Target: heavy-metal-associated domain-containing protein from an Actinomycetes bacterium.

Target sequence: MSDVFSVADMTCGHCKTTVENAVSSLDGVRSAEVNLEAKTVTVNHDETVDSTSIVGAIEDAGYQVA

Starting antibody Fv, numbered sequentially along each chain: VH: QVQLVQSGAEVKKPGASVKVSCKASGYDITDYDMNWVRQAPGQGLEWMGNINHNNGNTNYNEKFKNRVTMTRDTSTSTVYMELSSLRSEDTAVYYCARQEGIAFDYWGQGTLVTVSS VL: DIVMTQSPDSLAVSLGERATINCKSSQSVLGKYSKINRLTWYQQKPGQPPKLLIYWGSTRASGVPDRFSGSGSGTDFTLTISSLQAEDVAVYYCQNYGPNRFTFGGGTKVEIK

In silico complex, binder last:
Amino acid sequence: MSDVFSVADMTCGHCKTTVENAVSSLDGVRSAEVNLEAKTVTVNHDETVDSTSIVGAIEDAGYQVA
Amino acid sequence: QVQLVQSGAEVKKPGASVKVSCKASGYDITDYDMNWVRQAPGQGLEWMGNINHNNGNTNYNEKFKNRVTMTRDTSTSTVYMELSSLRSEDTAVYYCARQEGIAFDYWGQGTLVTVSS
Amino acid sequence: DIVMTQSPDSLAVSLGERATINCKSSQSVLGKYSKINRLTWYQQKPGQPPKLLIYWGSTRASGVPDRFSGSGSGTDFTLTISSLQAEDVAVYYCQNYGPNRFTFGGGTKVEIK
Repeated sequence: MSDVFSVADMTCGHCKTTVENAVSSLDGVRSAEVNLEAKTVTVNHDETVDSTSIVGAIEDAGYQVA
Repeated sequence: QVQLVQSGAEVKKPGASVKVSCKASGYDITDYDMNWVRQAPGQGLEWMGNINHNNGNTNYNEKFKNRVTMTRDTSTSTVYMELSSLRSEDTAVYYCARQEGIAFDYWGQGTLVTVSS
Repeated sequence: DIVMTQSPDSLAVSLGERATINCKSSQSVLGKYSKINRLTWYQQKPGQPPKLLIYWGSTRASGVPDRFSGSGSGTDFTLTISSLQAEDVAVYYCQNYGPNRFTFGGGTKVEIK
């Protein structure tokens, strides 16, 4: 499954790495890709992962999901 | 280049109000929360509150919530902090700071507000 | 509310020697869903606004020299300056990002011995 999350306040390269690592560490997430230009996080995951966990991981890093 | 330029120093009497401006350039203020932090002479940093970039809602430190108002004008890219019922202990340098994730990555130059009788 | 306690309040260190600053939080600053420490370090030189040094506990901000490093997790954090330079004379602050607020430590003043 693939979901796209809008996160307007990401701007730096370290943010990309940190958010990708935080989301990818969730059980059942296959990949996470931050696009700094589009301000999105694209998450490929199995059916066991809910959006609450993905949003929570992004927000742990201090960013707001739209 | 991201820049935060604050209004000039102010001298106020007890009981007055002060409104400090913070003009942002080099980015869209609707993309980042703006925070206000103050520092009394010789003292540490004290967070006062912020304004949410999505909707303009505010979140204030309980210490100030009855005396502080934070607003923004997106057409001029300016954020404001107004502190009312000033006391001598409100003498401080007031900073605006842009939030990137959990950190404040750009700070204004500071505005000295002196409250004296 | 989370209380951030820094130690020492001040320290004097000879040029080229190591400076160690501690920050302890009253509650864990670790993210609920991730292993991200929601802790930031700032440097403030006299007459200047604070400057971001370290975020997420250990990530150096752009342009920050390698001699600055952050370590620790949960409640106990350390800022280390491996070889103190004259321009490192400043007050250093830790900061926690918690629900609906930010909390600063009391600061640690670093001086040349």

Nothing here was measured; all structures and effects on binding are computed predictions.

## Mutant 1

The substitutions VL S34N and T59W were predicted to destabilize binding. In CDR-L1, S34 had hydrogen-bonded to target D60 through both side chain and backbone, whereas N34 kept only the backbone bond. W59 in CDR-L2 added a hydrogen bond to target H14, but nearby VL W56 lost its bond to the target A61 backbone. A new salt bridge from VL R38 to target D60 apparently did not compensate, and the starting design remained the parent.

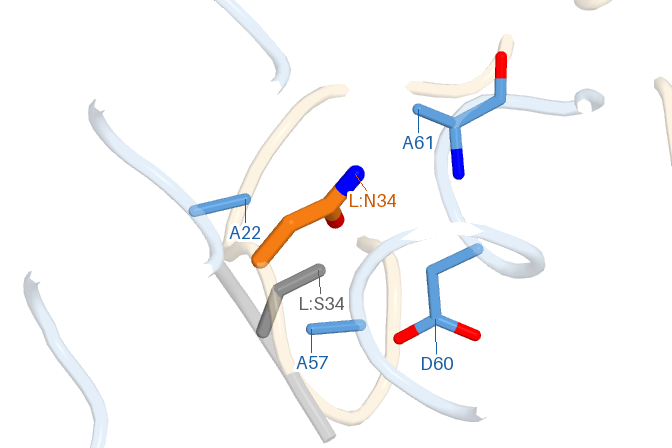
VL S34N beside target A22, A57, D60 and A61, with the old side chain gray, the new one orange and target residues blue. Throughout, dashed lines are the polar contacts of just the one model drawn; the discussion ignores those that don't recur across predictions.

## Mutant 2

With VH D31E and Y32W, predicted affinity was neither gained nor lost. Both sit in CDR-H1, where E31, like the shorter aspartate, only grazed the target. W32 preserved the tyrosine's packing on target loop residues D9 and T11, trading a hydrogen bond to T11 for one to the D9 backbone. This looked like an even exchange, and neither substitution was kept.

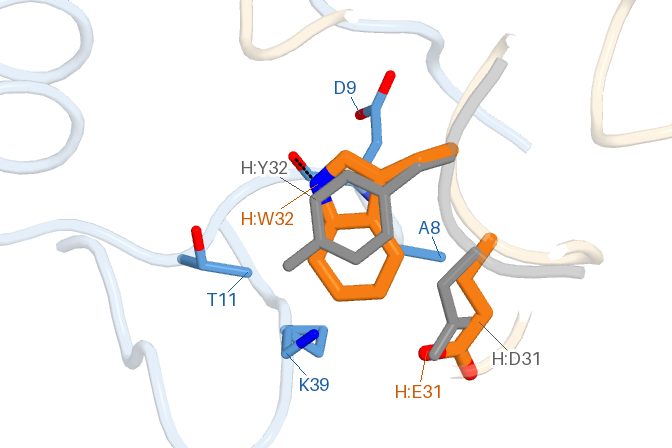
VH D31E and Y32W near target A8, D9, T11 and K39.

## Mutant 3

Predicted binding by the VH Y32A, VL R38Y mutant trailed far behind the parent's. No reliable bound structure emerged, so only the old contacts offer clues. Alanine removed the ring lying against target D9 and T11, while tyrosine removed a positive charge beside the acidic target D60. Either could have been responsible.

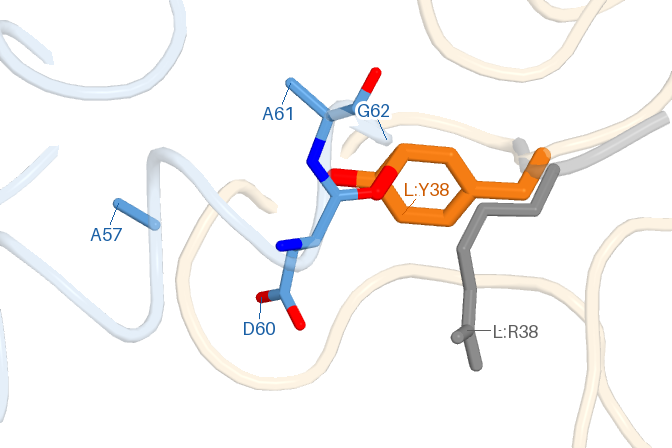
VL R38Y with target A57, D60, A61 and G62.

## Mutant 4

VH H53D with VL Y97R seemed, in the model, to bind much less strongly than the parent. H53 in CDR-H2 had rested against target D9 and Q64, and Y97 in CDR-L3 against target G62. The mutant could not be placed with confidence. An aspartate facing target D9 might be repelled, and arginine might replace the flat ring poorly, but both explanations are guesses.

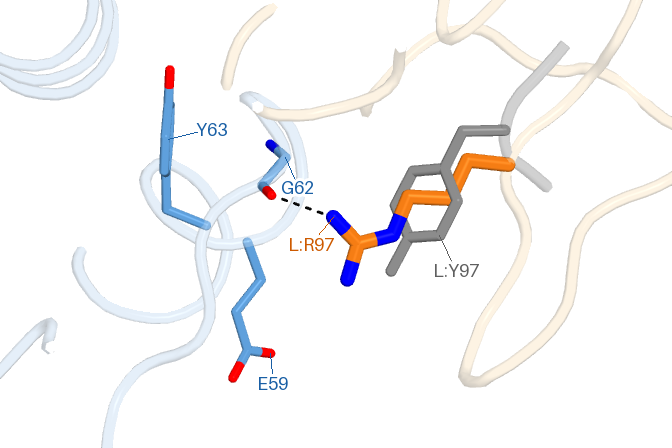
VL Y97R near target E59, G62 and Y63.

## Mutant 5

For VL S34A and T59S, computed affinity was higher than the parent's. A34 gave up the serine's side-chain hydrogen bond to target D60, kept the backbone bond, and nestled against target A22 and A57. A methyl group plausibly suits these small, nonpolar helix residues. S59 no longer touched target H14 steadily, while VL I36 shifted its packing from target T18 toward D60. The individual contributions were not separated, and both substitutions went into the new parent.

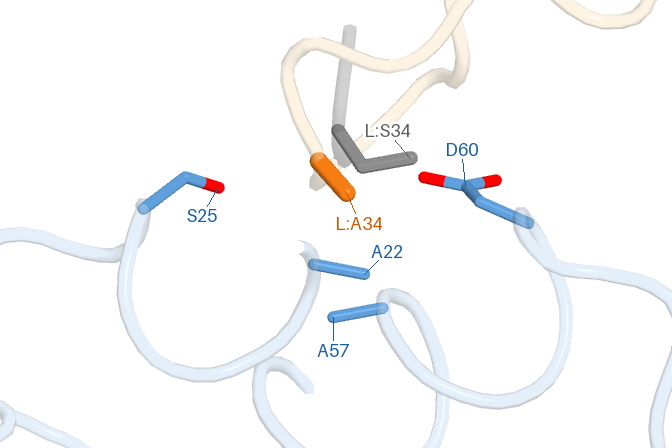
VL S34A among target A22, S25, A57 and D60.

## Mutant 6

In the VH N52S, G101E mutant, the modelled interaction was greatly weakened. Shortening N52 removed its hydrogen bond to target Q64, and VH D33 and H53 lost their hold on that residue too. In CDR-H3, E101 hydrogen-bonded to target T18 and Y63 where glycine had hardly made contact, but neighboring VH E100 lost its bond to target T11. The new bonds may have come at the expense of more useful ones.

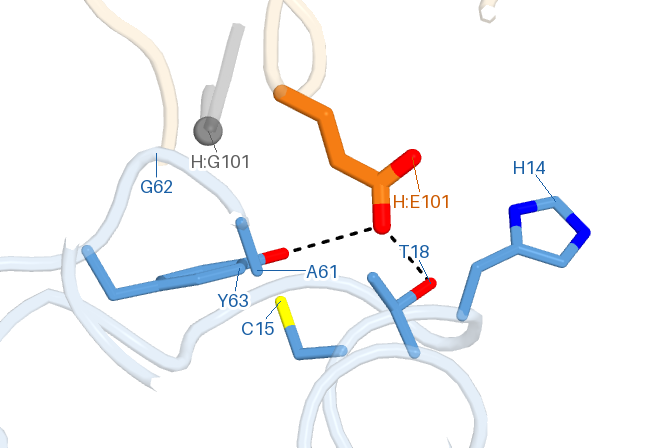
VH G101E with target H14, C15, T18, A61, G62 and Y63.

## Mutant 7

VH E100A and I102Q, both in CDR-H3, were computed to be destabilizing for binding. E100 had hydrogen-bonded to target T11 and Y63, while alanine merely brushed Y63. Q102 stayed as peripheral as the isoleucine. Losing the carboxylate is the likelier cause, though it was not tested alone, and VL I36 and R38 also lost packing on the target.

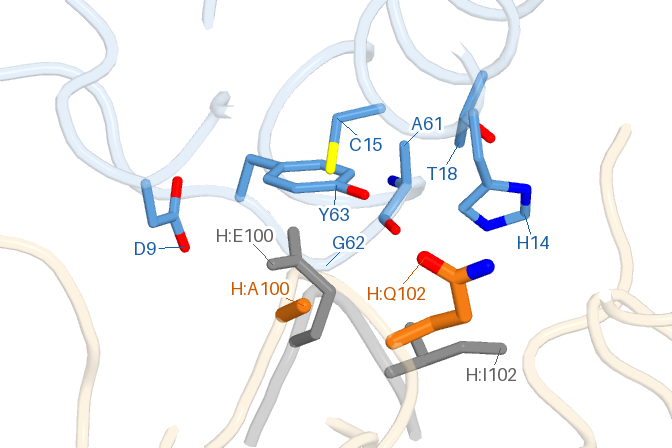
VH E100A and I102Q with target D9, H14, C15, T18, A61, G62 and Y63.

## Mutant 8

As a result of VH G101D and VL R38P, much of the predicted affinity was lost, and the model gave no dependable complex. G101 had lain close to target A61, G62 and Y63. As in mutant 6, an acid here accompanied a large drop, perhaps from crowding or from doubling the negative charge next to VH E100. Proline also removed the arginine that contacted target D60 and may have distorted CDR-L1.

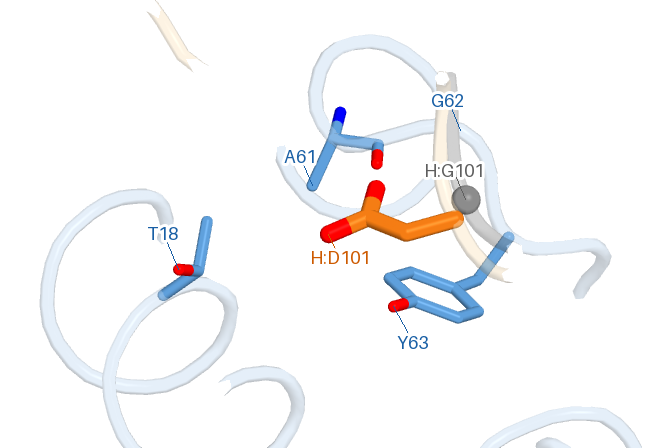
VH G101D laid onto the parent's pose, with target T18, A61, G62 and Y63.

## Mutant 9

The VH N54S, VL G31I mutant fell far short of the parent in predicted binding. N54 had hydrogen-bonded to target Q64, which serine may be too short to reach. G31 had only skimmed target D60, but it adjoins the CDR-L1 backbone that gripped this residue, and a branched side chain might bend that stretch. Without a trustworthy pose, neither idea could be checked.

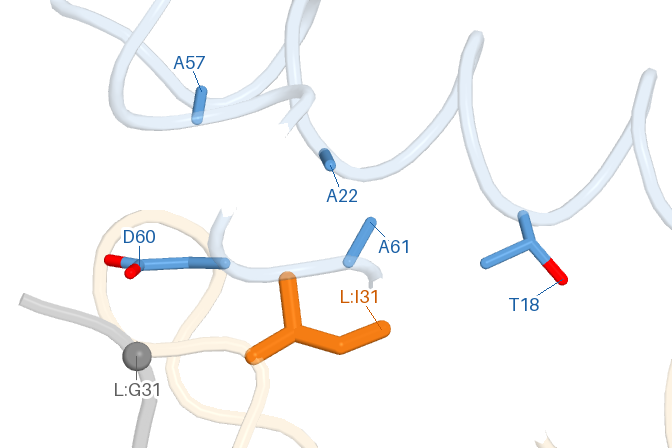
VL G31I with target T18, A22, A57, D60 and A61.

## Mutant 10

The model suggested that VL G31Q with Y33W bound far less strongly than the parent, and it settled on no convincing pose. Y33 had lain along target helix residues S53, G56 and A57, with its backbone bonded to D60. Tryptophan may fit that surface poorly, but replacing the flexible VL G31 was again an equally plausible cause.

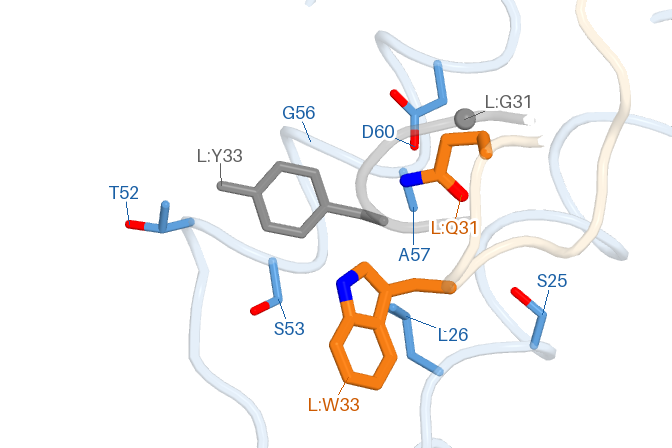
VL G31Q and Y33W laid onto the parent's pose, with target S25, L26, T52, S53, G56, A57 and D60.

## Mutant 11

With VL G31S and A34V, expected affinity was much lower than the parent's. S31 gained a hydrogen bond to target D60, and V34 still packed on target A22 and A57. However, the backbones of VL K32 and V34 both lost their bonds to D60. Extra bulk at either position could have displaced the loop, and a new salt bridge from VL R38 to D60 did not rescue it.

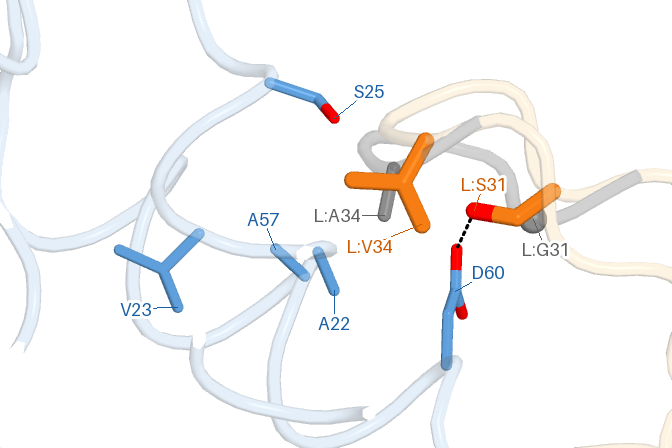
VL G31S and A34V near target A22, V23, S25, A57 and D60.

## Mutant 12

In the VL K32H, A34N mutant, the predicted interaction was severely weakened. H32 kept the backbone bond to target D60, though histidine largely lacks the lysine's positive charge. N34 lost its own backbone bond to D60 and bonded to the target A57 backbone instead. Every mutant with asparagine or valine at VL 34 had fared worse than its parent, suggesting limited room there.

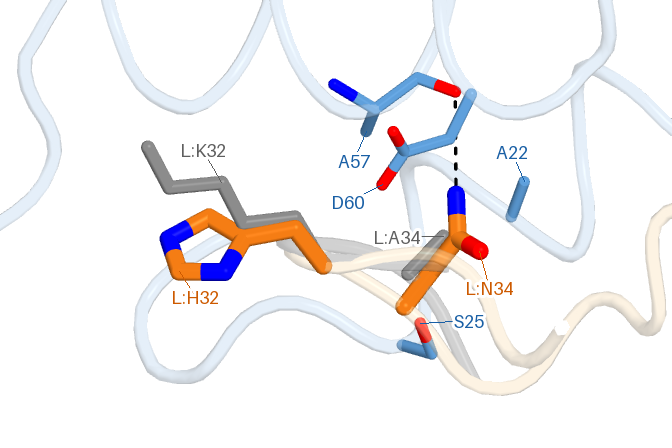
VL K32H and A34N near target A22, S25, A57 and D60.

## Mutant 13

VH Q99R and I102P were predicted to stabilize binding. Both original CDR-H3 residues had made only glancing contact. R99 now reached the backbone of target G62 with a hydrogen bond, and P102 packed against target Y63. Arginine's length and proline's compact, rigid ring may suit this target loop, although neither was tested alone. The gain came despite VH N54 losing its bond to target Q64, and this mutant became the parent.

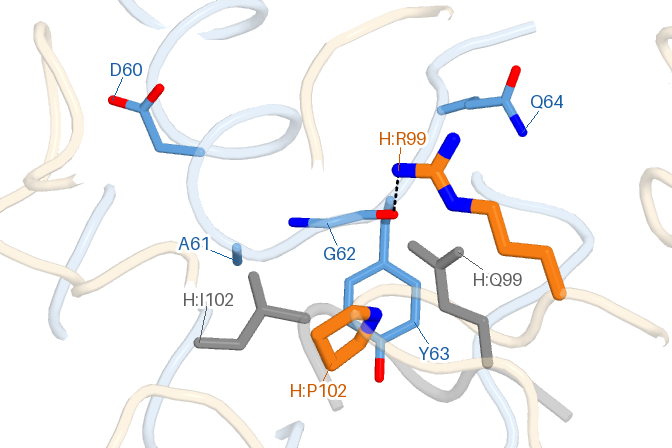
VH Q99R and I102P with target D60, A61, G62, Y63 and Q64.

## Mutant 14

As a result of VH Y32M and VL I36F, predicted affinity was gained. M32 maintained the packing on target D9 and T11, so an aromatic ring seemed unnecessary there. In CDR-L1, I36 had touched target T18 and A61, and the broader F36 also covered A22 and D60, plausibly filling the space between the helices better. Elsewhere, VH D31 formed a salt bridge with target K39, VL W56 reached target V19, and VL Y97 bonded to the target A61 backbone. Both substitutions were carried forward.

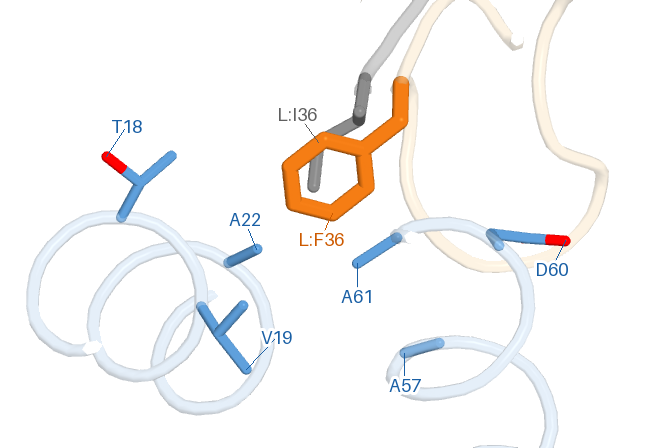
VL I36F among target T18, V19, A22, A57, D60 and A61.

## Mutant 15

Modelled binding by the VH D31S, P102L mutant lagged far behind the parent's. Serine lost the salt bridge to target K39 and the packing on A8. L102 lay against target A61 and G62 instead of Y63, and VH E100 lost its hydrogen bonds to target T11 and C12. Removing proline may have let CDR-H3 shift, though the lost charge could also have mattered.

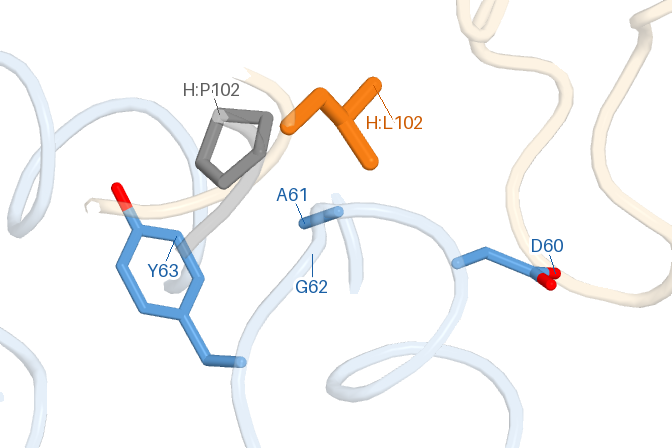
VH P102L with target D60, A61, G62 and Y63.

## The resulting design

Mutant 14 was the best overall, with far better predicted binding than the start and a confidently modelled interface. It carried VH Y32M, Q99R and I102P, and VL S34A, I36F and T59S.

Final sequence: VH: QVQLVQSGAEVKKPGASVKVSCKASGYDITDMDMNWVRQAPGQGLEWMGNINHNNGNTNYNEKFKNRVTMTRDTSTSTVYMELSSLRSEDTAVYYCARREGPAFDYWGQGTLVTVSS VL: DIVMTQSPDSLAVSLGERATINCKSSQSVLGKYAKFNRLTWYQQKPGQPPKLLIYWGSSRASGVPDRFSGSGSGTDFTLTISSLQAEDVAVYYCQNYGPNRFTFGGGTKVEIK

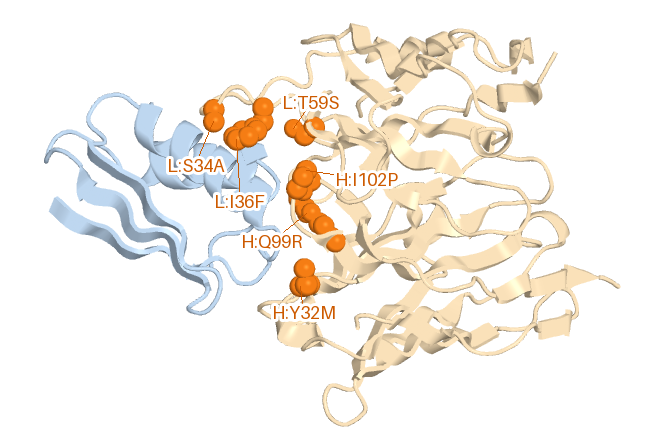
The final complex, with the target pale blue, the binder pale orange and side chains that differ from the start as orange spheres.

## What the target wants

Since substitutions came in pairs, these preferences are inferences. On the target's helices, the predictions favor backbone hydrogen bonds from VL K32, Y33 and A34 to target D60, with a small side chain at VL 34. Around this they favor aromatic packing: VL F36 over target T18, A22 and A61, VL W56 over C15, T18 and V19, and VL Y33 along S53, G56 and A57.

On the target's loops, they favor a carboxylate at VH 100 for T11, C12 and Y63, arginine at VH 99 for the G62 backbone, and proline at VH 102 against Y63. VL Y97 covers target A61 and G62, while polar VH D33 and N52 hold target Q64. VH 32 appears to need a sizeable side chain against target D9 and T11, and VH 31 an acid facing target K39.

The predictions disfavor replacing VL G31 or R38, putting an acid at VH 101, and placing asparagine or valine at VL 34. New side-chain bonds did not pay off when the CDR-L1 backbone's grip on target D60, or that of VH E100 on target T11, was lost along the way.